Scientist: The target is a bacterial B12-binding domain-containing protein, or possibly one domain of it, and the binder is a 94-residue minibinder.

Target: MRTTPPARSAPSSEPVAAIKVVLGKVSMDGHDRGVRVLARLLRDAGMEVVYLGKFLPHEALIEAAIQENAQVVGLSFLSGEHLPHTRRFAAALRSRGLTDVLLLVGGVIPRQDIPHLLEGGAGGVFVTGTPVEQVVGFIRDWVAAKEASG

Starting binder: GKRTFQVNIAEDVDDETGKLIFGVFAQDPDTDDMVDYVFEKDGDEIEYRVVSDSDSLKEYQEDLAEKIADRIKEAAENGEFDEDGQLKERIIIN

What is the site like?

Colleague: The target offers hydrophobic Met28, Phe55 and Pro57 in loops, near polar Asp29, His31, Lys54 and Ser79. Helical Glu81, Pro84, His85, Arg87 and Arg88 adjoin them. The binder meets these with a four-stranded sheet and its loops. All structures and binding effects here are model predictions, not experimental findings.

Scientist: What do the binder swaps Phe25→Lys, Gln27→Ile, Tyr37→Asp and Gln86→Asn do together?

Colleague: They bring a large predicted loss, with no reliable placement on the target. Phe25, on strand 2, lay against the target's Met28, Glu81, Pro84 and His85, while the other three made only glancing contacts. Burying a charge there is the likeliest problem, though it isn't isolated. The start remains the incumbent, our best design so far.

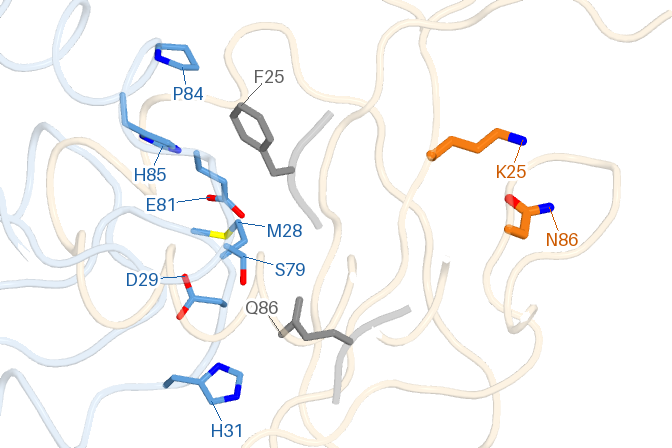
Phe25→Lys and Gln86→Asn overlaid on the earlier pose near the target's Met28, Ser79 and His85, with old side chains gray, new ones orange and target residues blue. These views use one predicted model apiece and draw its polar contacts as dashes; the text follows the consensus of the predictions, so the two can differ.

Scientist: What about Glu11→Pro and Val13→Thr, on strand 1?

Colleague: The pair is predicted to be neutral and isn't kept. Neither position had a lasting contact, and Thr13 only grazes the target's Lys54. Elsewhere, binder Asp36 gains a hydrogen bond to the target's His85 but approaches the like-charged Glu81.

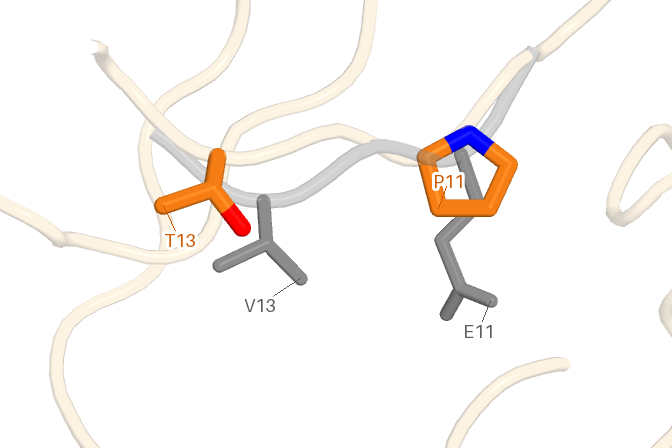
The binder swaps Val13→Thr and Glu11→Pro.

Scientist: And Ile21→Met with Val38→Leu?

Colleague: The modelled interface is about as good as before, so the incumbent stays. Both old side chains rested on the target's Phe55. Leu38, on strand 3, still does, while Met21, on strand 2, lets go. Perhaps the longer leucine covers enough of the ring to compensate.

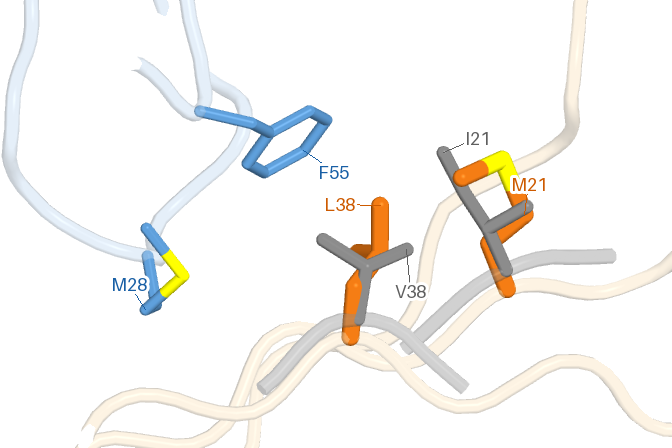
Val38→Leu and Ile21→Met beside the target's Met28 and Phe55.

Scientist: How do Met34→Phe and Gln86→Lys fare?

Colleague: They give a predicted gain, and both enter the new incumbent. On strand 3, Phe34 keeps methionine's contacts with the target's His85 and Arg88 and adds Pro84, all plausible partners for a flat ring. Lys86 turns a marginal loop contact into a hydrogen bond with the backbone of the target's Leu78. Either could be responsible. Binder Asp36 also bonds to His85.

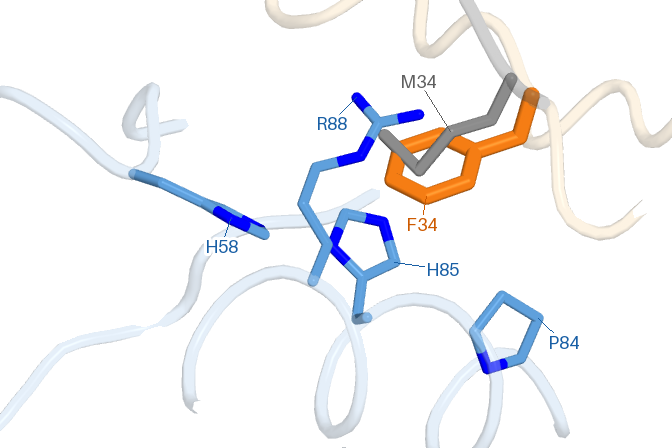
Met34→Phe with the target's Pro84, His85 and Arg88.

Scientist: What comes of Asp15→Glu, Gln27→Phe, Asp32→Asn and Ser54→Met?

Colleague: The modelled interface deteriorates sharply, so they are dropped. The pose shifts, and uncharged Asn32 loses aspartate's salt bridge to the target's Arg87 and its contact with Pro84. Met54 leans on the target's Arg88 where serine hydrogen-bonded, and binder Asp53 loses its backbone bond to that arginine. Positions 15 and 27 were peripheral, so I suspect the lost loop contacts.

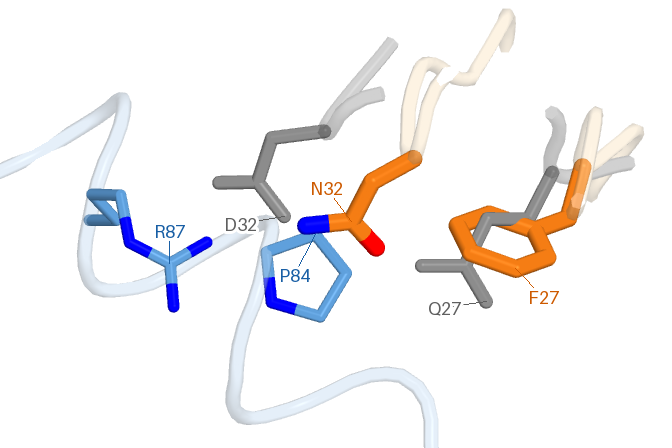
Asp32→Asn and Gln27→Phe near the target's Pro84 and Arg87.

Scientist: Take Glu11→Tyr, Phe34→Tyr, Asp36→Glu and Lys86→Ser.

Colleague: That design is far less likely to bind, by the model, and is discarded without a dependable pose. Binder Asp36 hydrogen-bonded to the target's Ser27 and His85, where longer glutamate may not fit. Serine may also fall short of Lys86's backbone partner. Glu11 hardly made contact, and the effect of a hydroxyl on ring 34 can't be separated out.

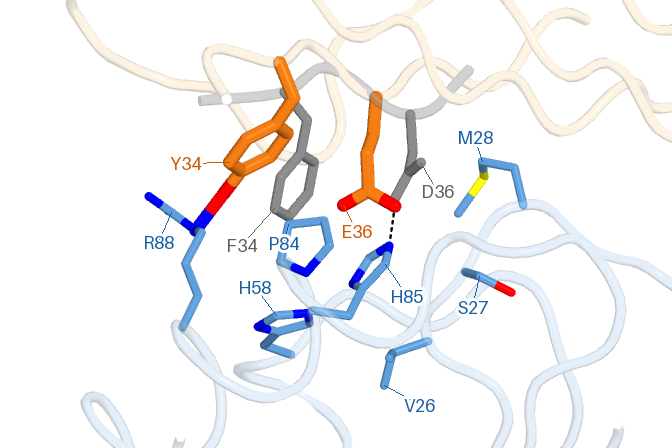
Asp36→Glu and Phe34→Tyr around the target's Ser27, Met28, His85 and Arg88.

Scientist: What of Ala10→Glu, Glu11→Pro, Gln27→Ala and Phe34→Tyr?

Colleague: The predicted effect is positive, and all four join the incumbent. On strand 1, Ala10 only brushed the target's Met28, whereas Glu10 lies against Asp29 and hydrogen-bonds to His31 and Ser79. Tyr34 keeps the ring's packing and adds a hydrogen bond to the target's His85, so tyrosine alone hardly explains the previous loss. Pro11 and Ala27 make no lasting contact. Binder Asp12 gains packing on the target's Phe55, while binder Lys86 loses its backbone bond and Val51 leaves the target's Leu56. No single swap can claim the credit.

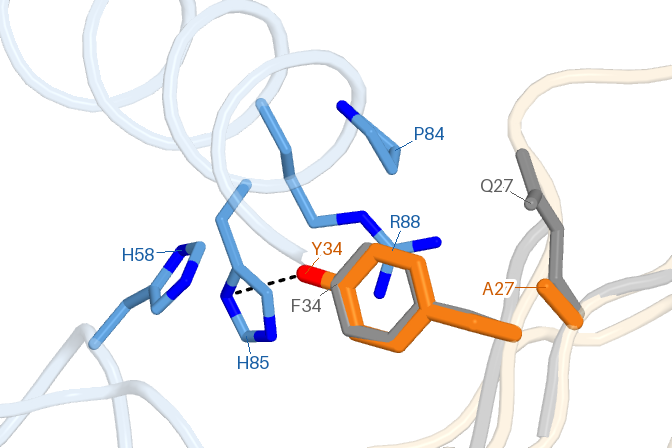
Phe34→Tyr and Gln27→Ala by the target's Pro84, His85 and Arg88.

Scientist: Suppose we make Gln6→Ile, Glu10→Ala, Tyr34→Ala and Lys86→Gln.

Colleague: This is predicted to be strongly deleterious and is set aside, with no trustworthy pose. Gln6 and Lys86 had little or no contact, but the alanines remove Glu10's hydrogen bonds and Tyr34's ring. Earlier incumbents managed with Ala10, which points toward lost packing on the target's helix at binder position 34.

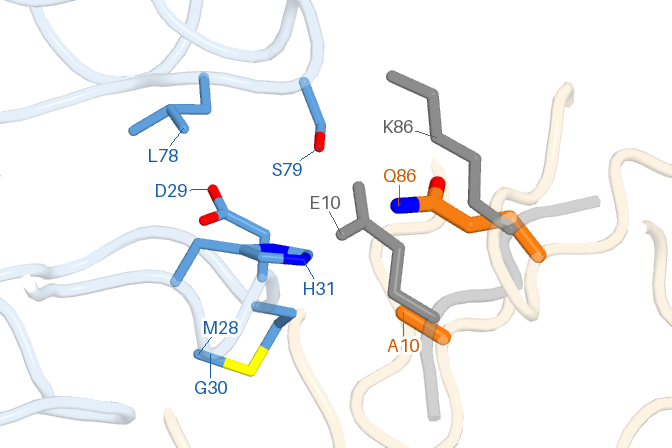
Glu10→Ala and Lys86→Gln near the target's Asp29, His31 and Ser79.

Scientist: And Glu10→Asp with Asp15→Glu?

Colleague: The predicted effect is neutral, leaving the incumbent in place. Shorter Asp10 still touches the target's Asp29 but loses the bonds to His31 and Ser79. Loop residue Glu15 nears the target's like-charged Asp32. Binder Tyr34 and Ser54 lose their earlier hydrogen bonds, while Ser52 and the Tyr34 backbone gain bonds to the target's Arg88, perhaps compensating. Glu10's bonds look dispensable.

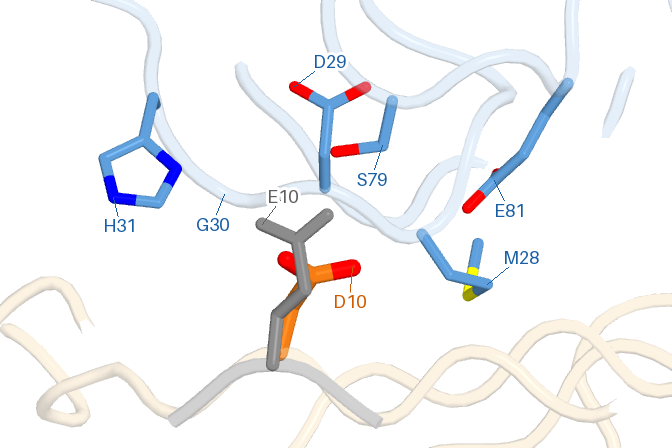
Glu10→Asp beside the target's Asp29, His31 and Ser79.

Scientist: What happens with Asp12→Val and Asp33→Gln?

Colleague: The predicted effect is strongly negative, and neither is kept. No convincing complex emerges. Asp12, on strand 1, formed a salt bridge with the target's Lys54, which valine cannot do, and touched Phe55. Loop residue Asp33 only skimmed the target's Arg88, so position 12 is the stronger suspect.

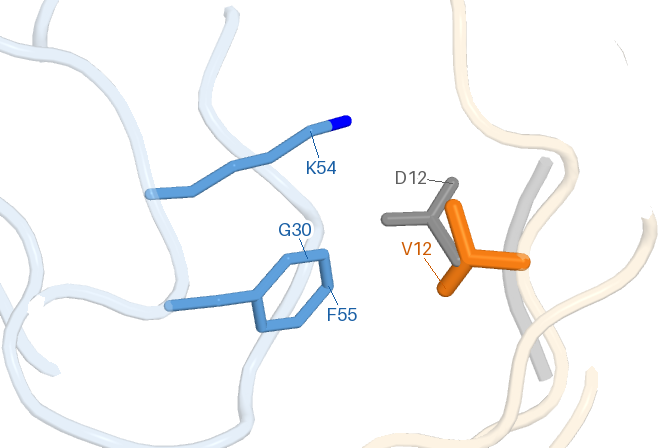
Asp12→Val next to the target's Lys54 and Phe55.

Scientist: How about Asp12→Glu, Tyr34→Glu, Val51→Glu and Lys86→Tyr?

Colleague: They produce a large predicted loss and an uncertain pose, so the incumbent holds. Glu12 keeps its charge but changes its reach toward the target's Lys54. Glu34 gives up the ring, and Glu51, on strand 4, puts charge where valine met the target's hydrophobic Met28 and Pro57. Any of these could hurt, while Lys86 was marginal.

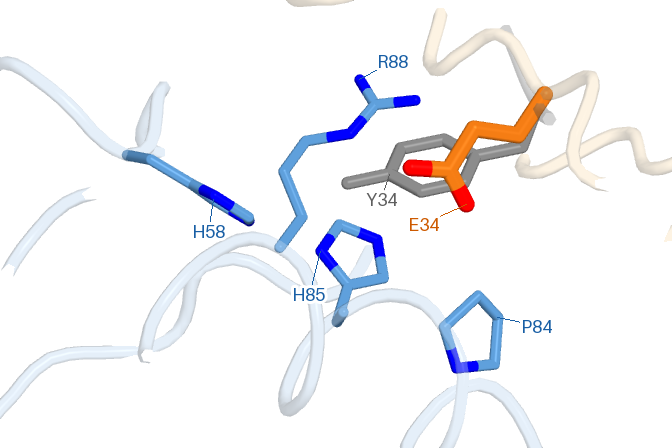
Tyr34→Glu overlaid on the earlier pose, with the target's Pro84, His85 and Arg88.

Scientist: What do Asp15→Trp and Asp36→His do?

Colleague: By the model, the design is much less likely to bind, and it is dropped with its placement unresolved. Asp15 lightly touched the target's Arg36 and Lys54. Binder Asp36 lay on the target's Met28 and bonded to His85. Histidine would relieve repulsion from the target's Glu81, but its ring may be too big here. Tryptophan's bulk could also matter.

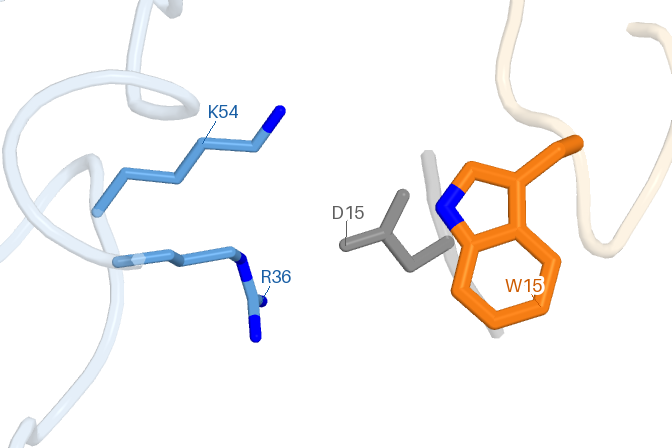
Asp15→Trp overlaid on the earlier pose near the target's Arg36 and Lys54.

Scientist: And Arg49→Pro with Asp53→Glu?

Colleague: The modelled interface deteriorates badly, leaving no credible pose, and both are rejected. The contacts explain little: Arg49 grazed the target's Phe55, and Asp53 bonded to the target's Arg88 through backbone that glutamate shares. Proline, lacking a backbone NH, may disrupt strand 4.

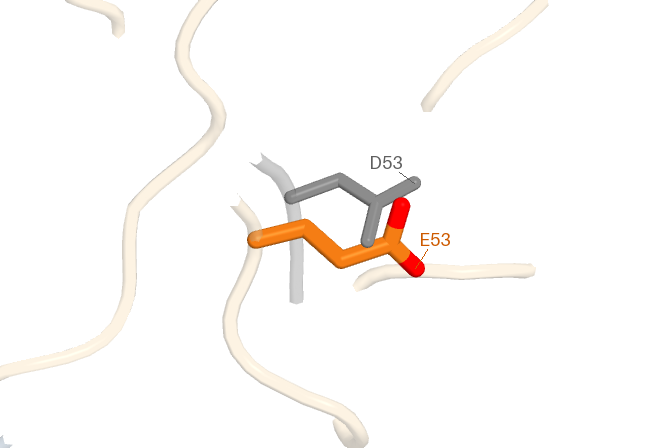
The binder swap Asp53→Glu.

Scientist: Consider Gly23→Phe, Tyr37→Phe, Val51→Glu and Leu64→Ile.

Colleague: These are predicted to be highly deleterious and aren't adopted. The binder finds no reliable position. Gly23, on strand 2, sat just by the target's Met28 and Phe55, where a ring may not fit, and Glu51 again replaces a hydrophobic contact with charge. Tyr37 hardly touched the target, and helical Leu64 had no lasting contact.

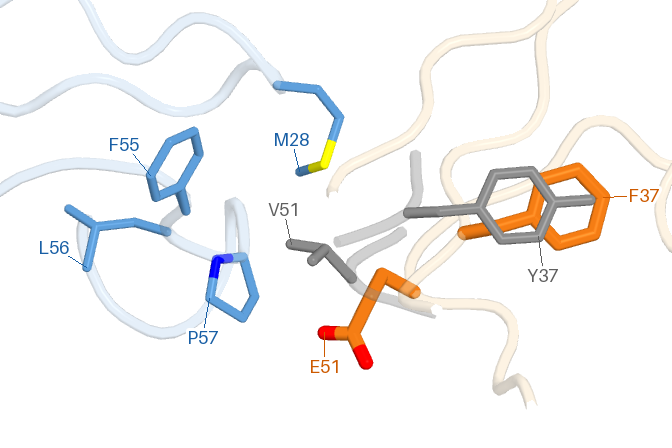
Val51→Glu and Tyr37→Phe near the target's Met28, Phe55 and Pro57.

Scientist: What about Glu10→Thr, Val51→Leu, Asp53→Trp and Ser54→Tyr?

Colleague: The predicted loss is large, with no dependable pose, so the incumbent stands. Two big aromatics may crowd the binder loop that hydrogen-bonded to the target's Arg88, and leucine may overfill valine's place against Met28 and Pro57. Thr10 probably loses glutamate's bonds, but Asp10 managed without them.

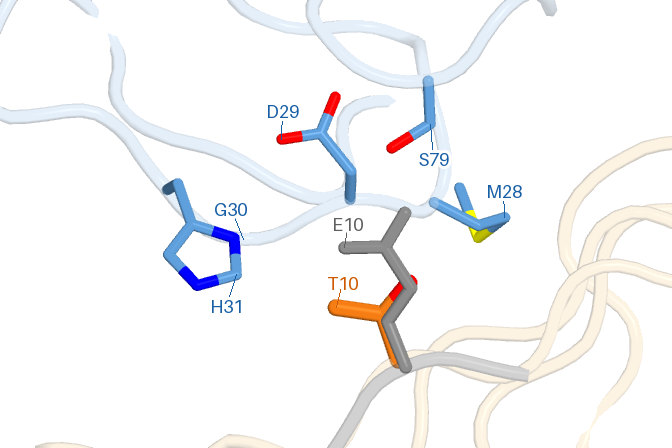
Glu10→Thr by the target's Asp29, His31 and Ser79.

Scientist: And Gly23→Trp, Phe25→Tyr, Asp32→Glu and Tyr34→Trp?

Colleague: The predicted effect is severely negative, no convincing pose remains, and none is kept. Every side chain grows: position 23 beside the target's Met28 and Phe55, positions 25 and 34 against Pro84 and His85, and position 32 at the salt bridge to Arg87. Crowding is plausible, but the culprit is unclear.

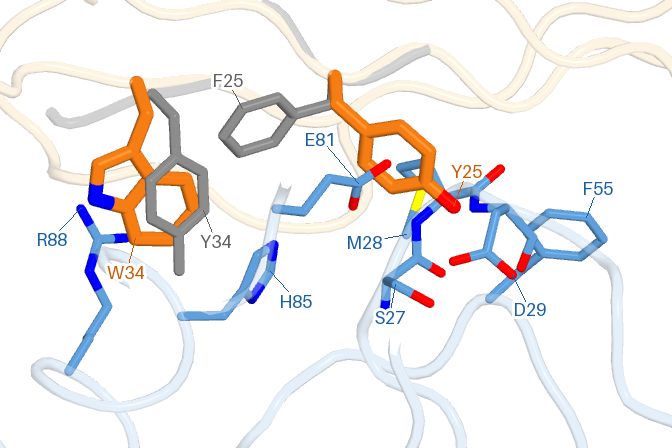
Phe25→Tyr and Tyr34→Trp overlaid on the earlier pose, with the target's Met28, Glu81, His85 and Arg88.

Scientist: Which design is best overall?

Colleague: The incumbent carrying Ala10→Glu, Glu11→Pro, Gln27→Ala, Met34→Tyr and Gln86→Lys. It has a confidently modelled interface and is predicted to be far more likely to bind than the start.

Final binder: GKRTFQVNIEPDVDDETGKLIFGVFAADPDTDDYVDYVFEKDGDEIEYRVVSDSDSLKEYQEDLAEKIADRIKEAAENGEFDEDGKLKERIIIN

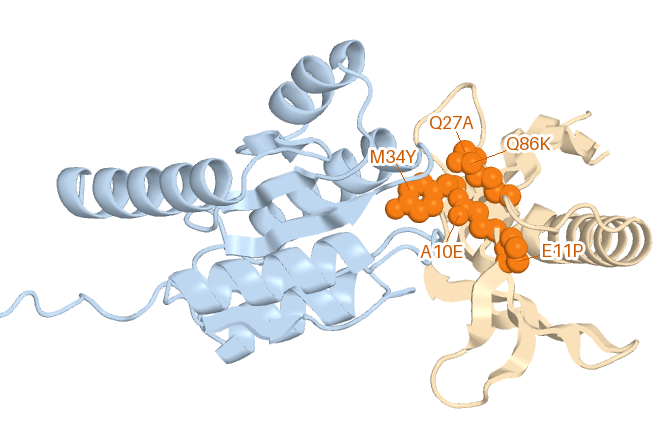
The final complex, with the target pale blue, the binder pale orange and side chains that differ from the start as orange spheres.

Scientist: So what does this target want from a binder?

Colleague: The predictions favor binder Phe25 and a phenylalanine or tyrosine at 34 against the target's Pro84 and His85. They favor aliphatic side chains at 21 and 38 on the target's Phe55, and compact Val51 on Met28 and Pro57.

Around that core, binder Asp12 and Asp32 pair with the target's Lys54 and Arg87, Asp36 bonds to His85, and the Asp53–Ser54 loop holds Arg88. Binder Asn8 bonds to the backbone of the target's Ser79, and nearby position 10 accepts either acid.

The predictions disfavor charge at binder positions 25 and 51, losing the salt bridges, alanine or glutamate at 34, bulk at 23, 36, 53 or 54, and proline in strand 4. Because the swaps came in groups, each of those warnings is an inference.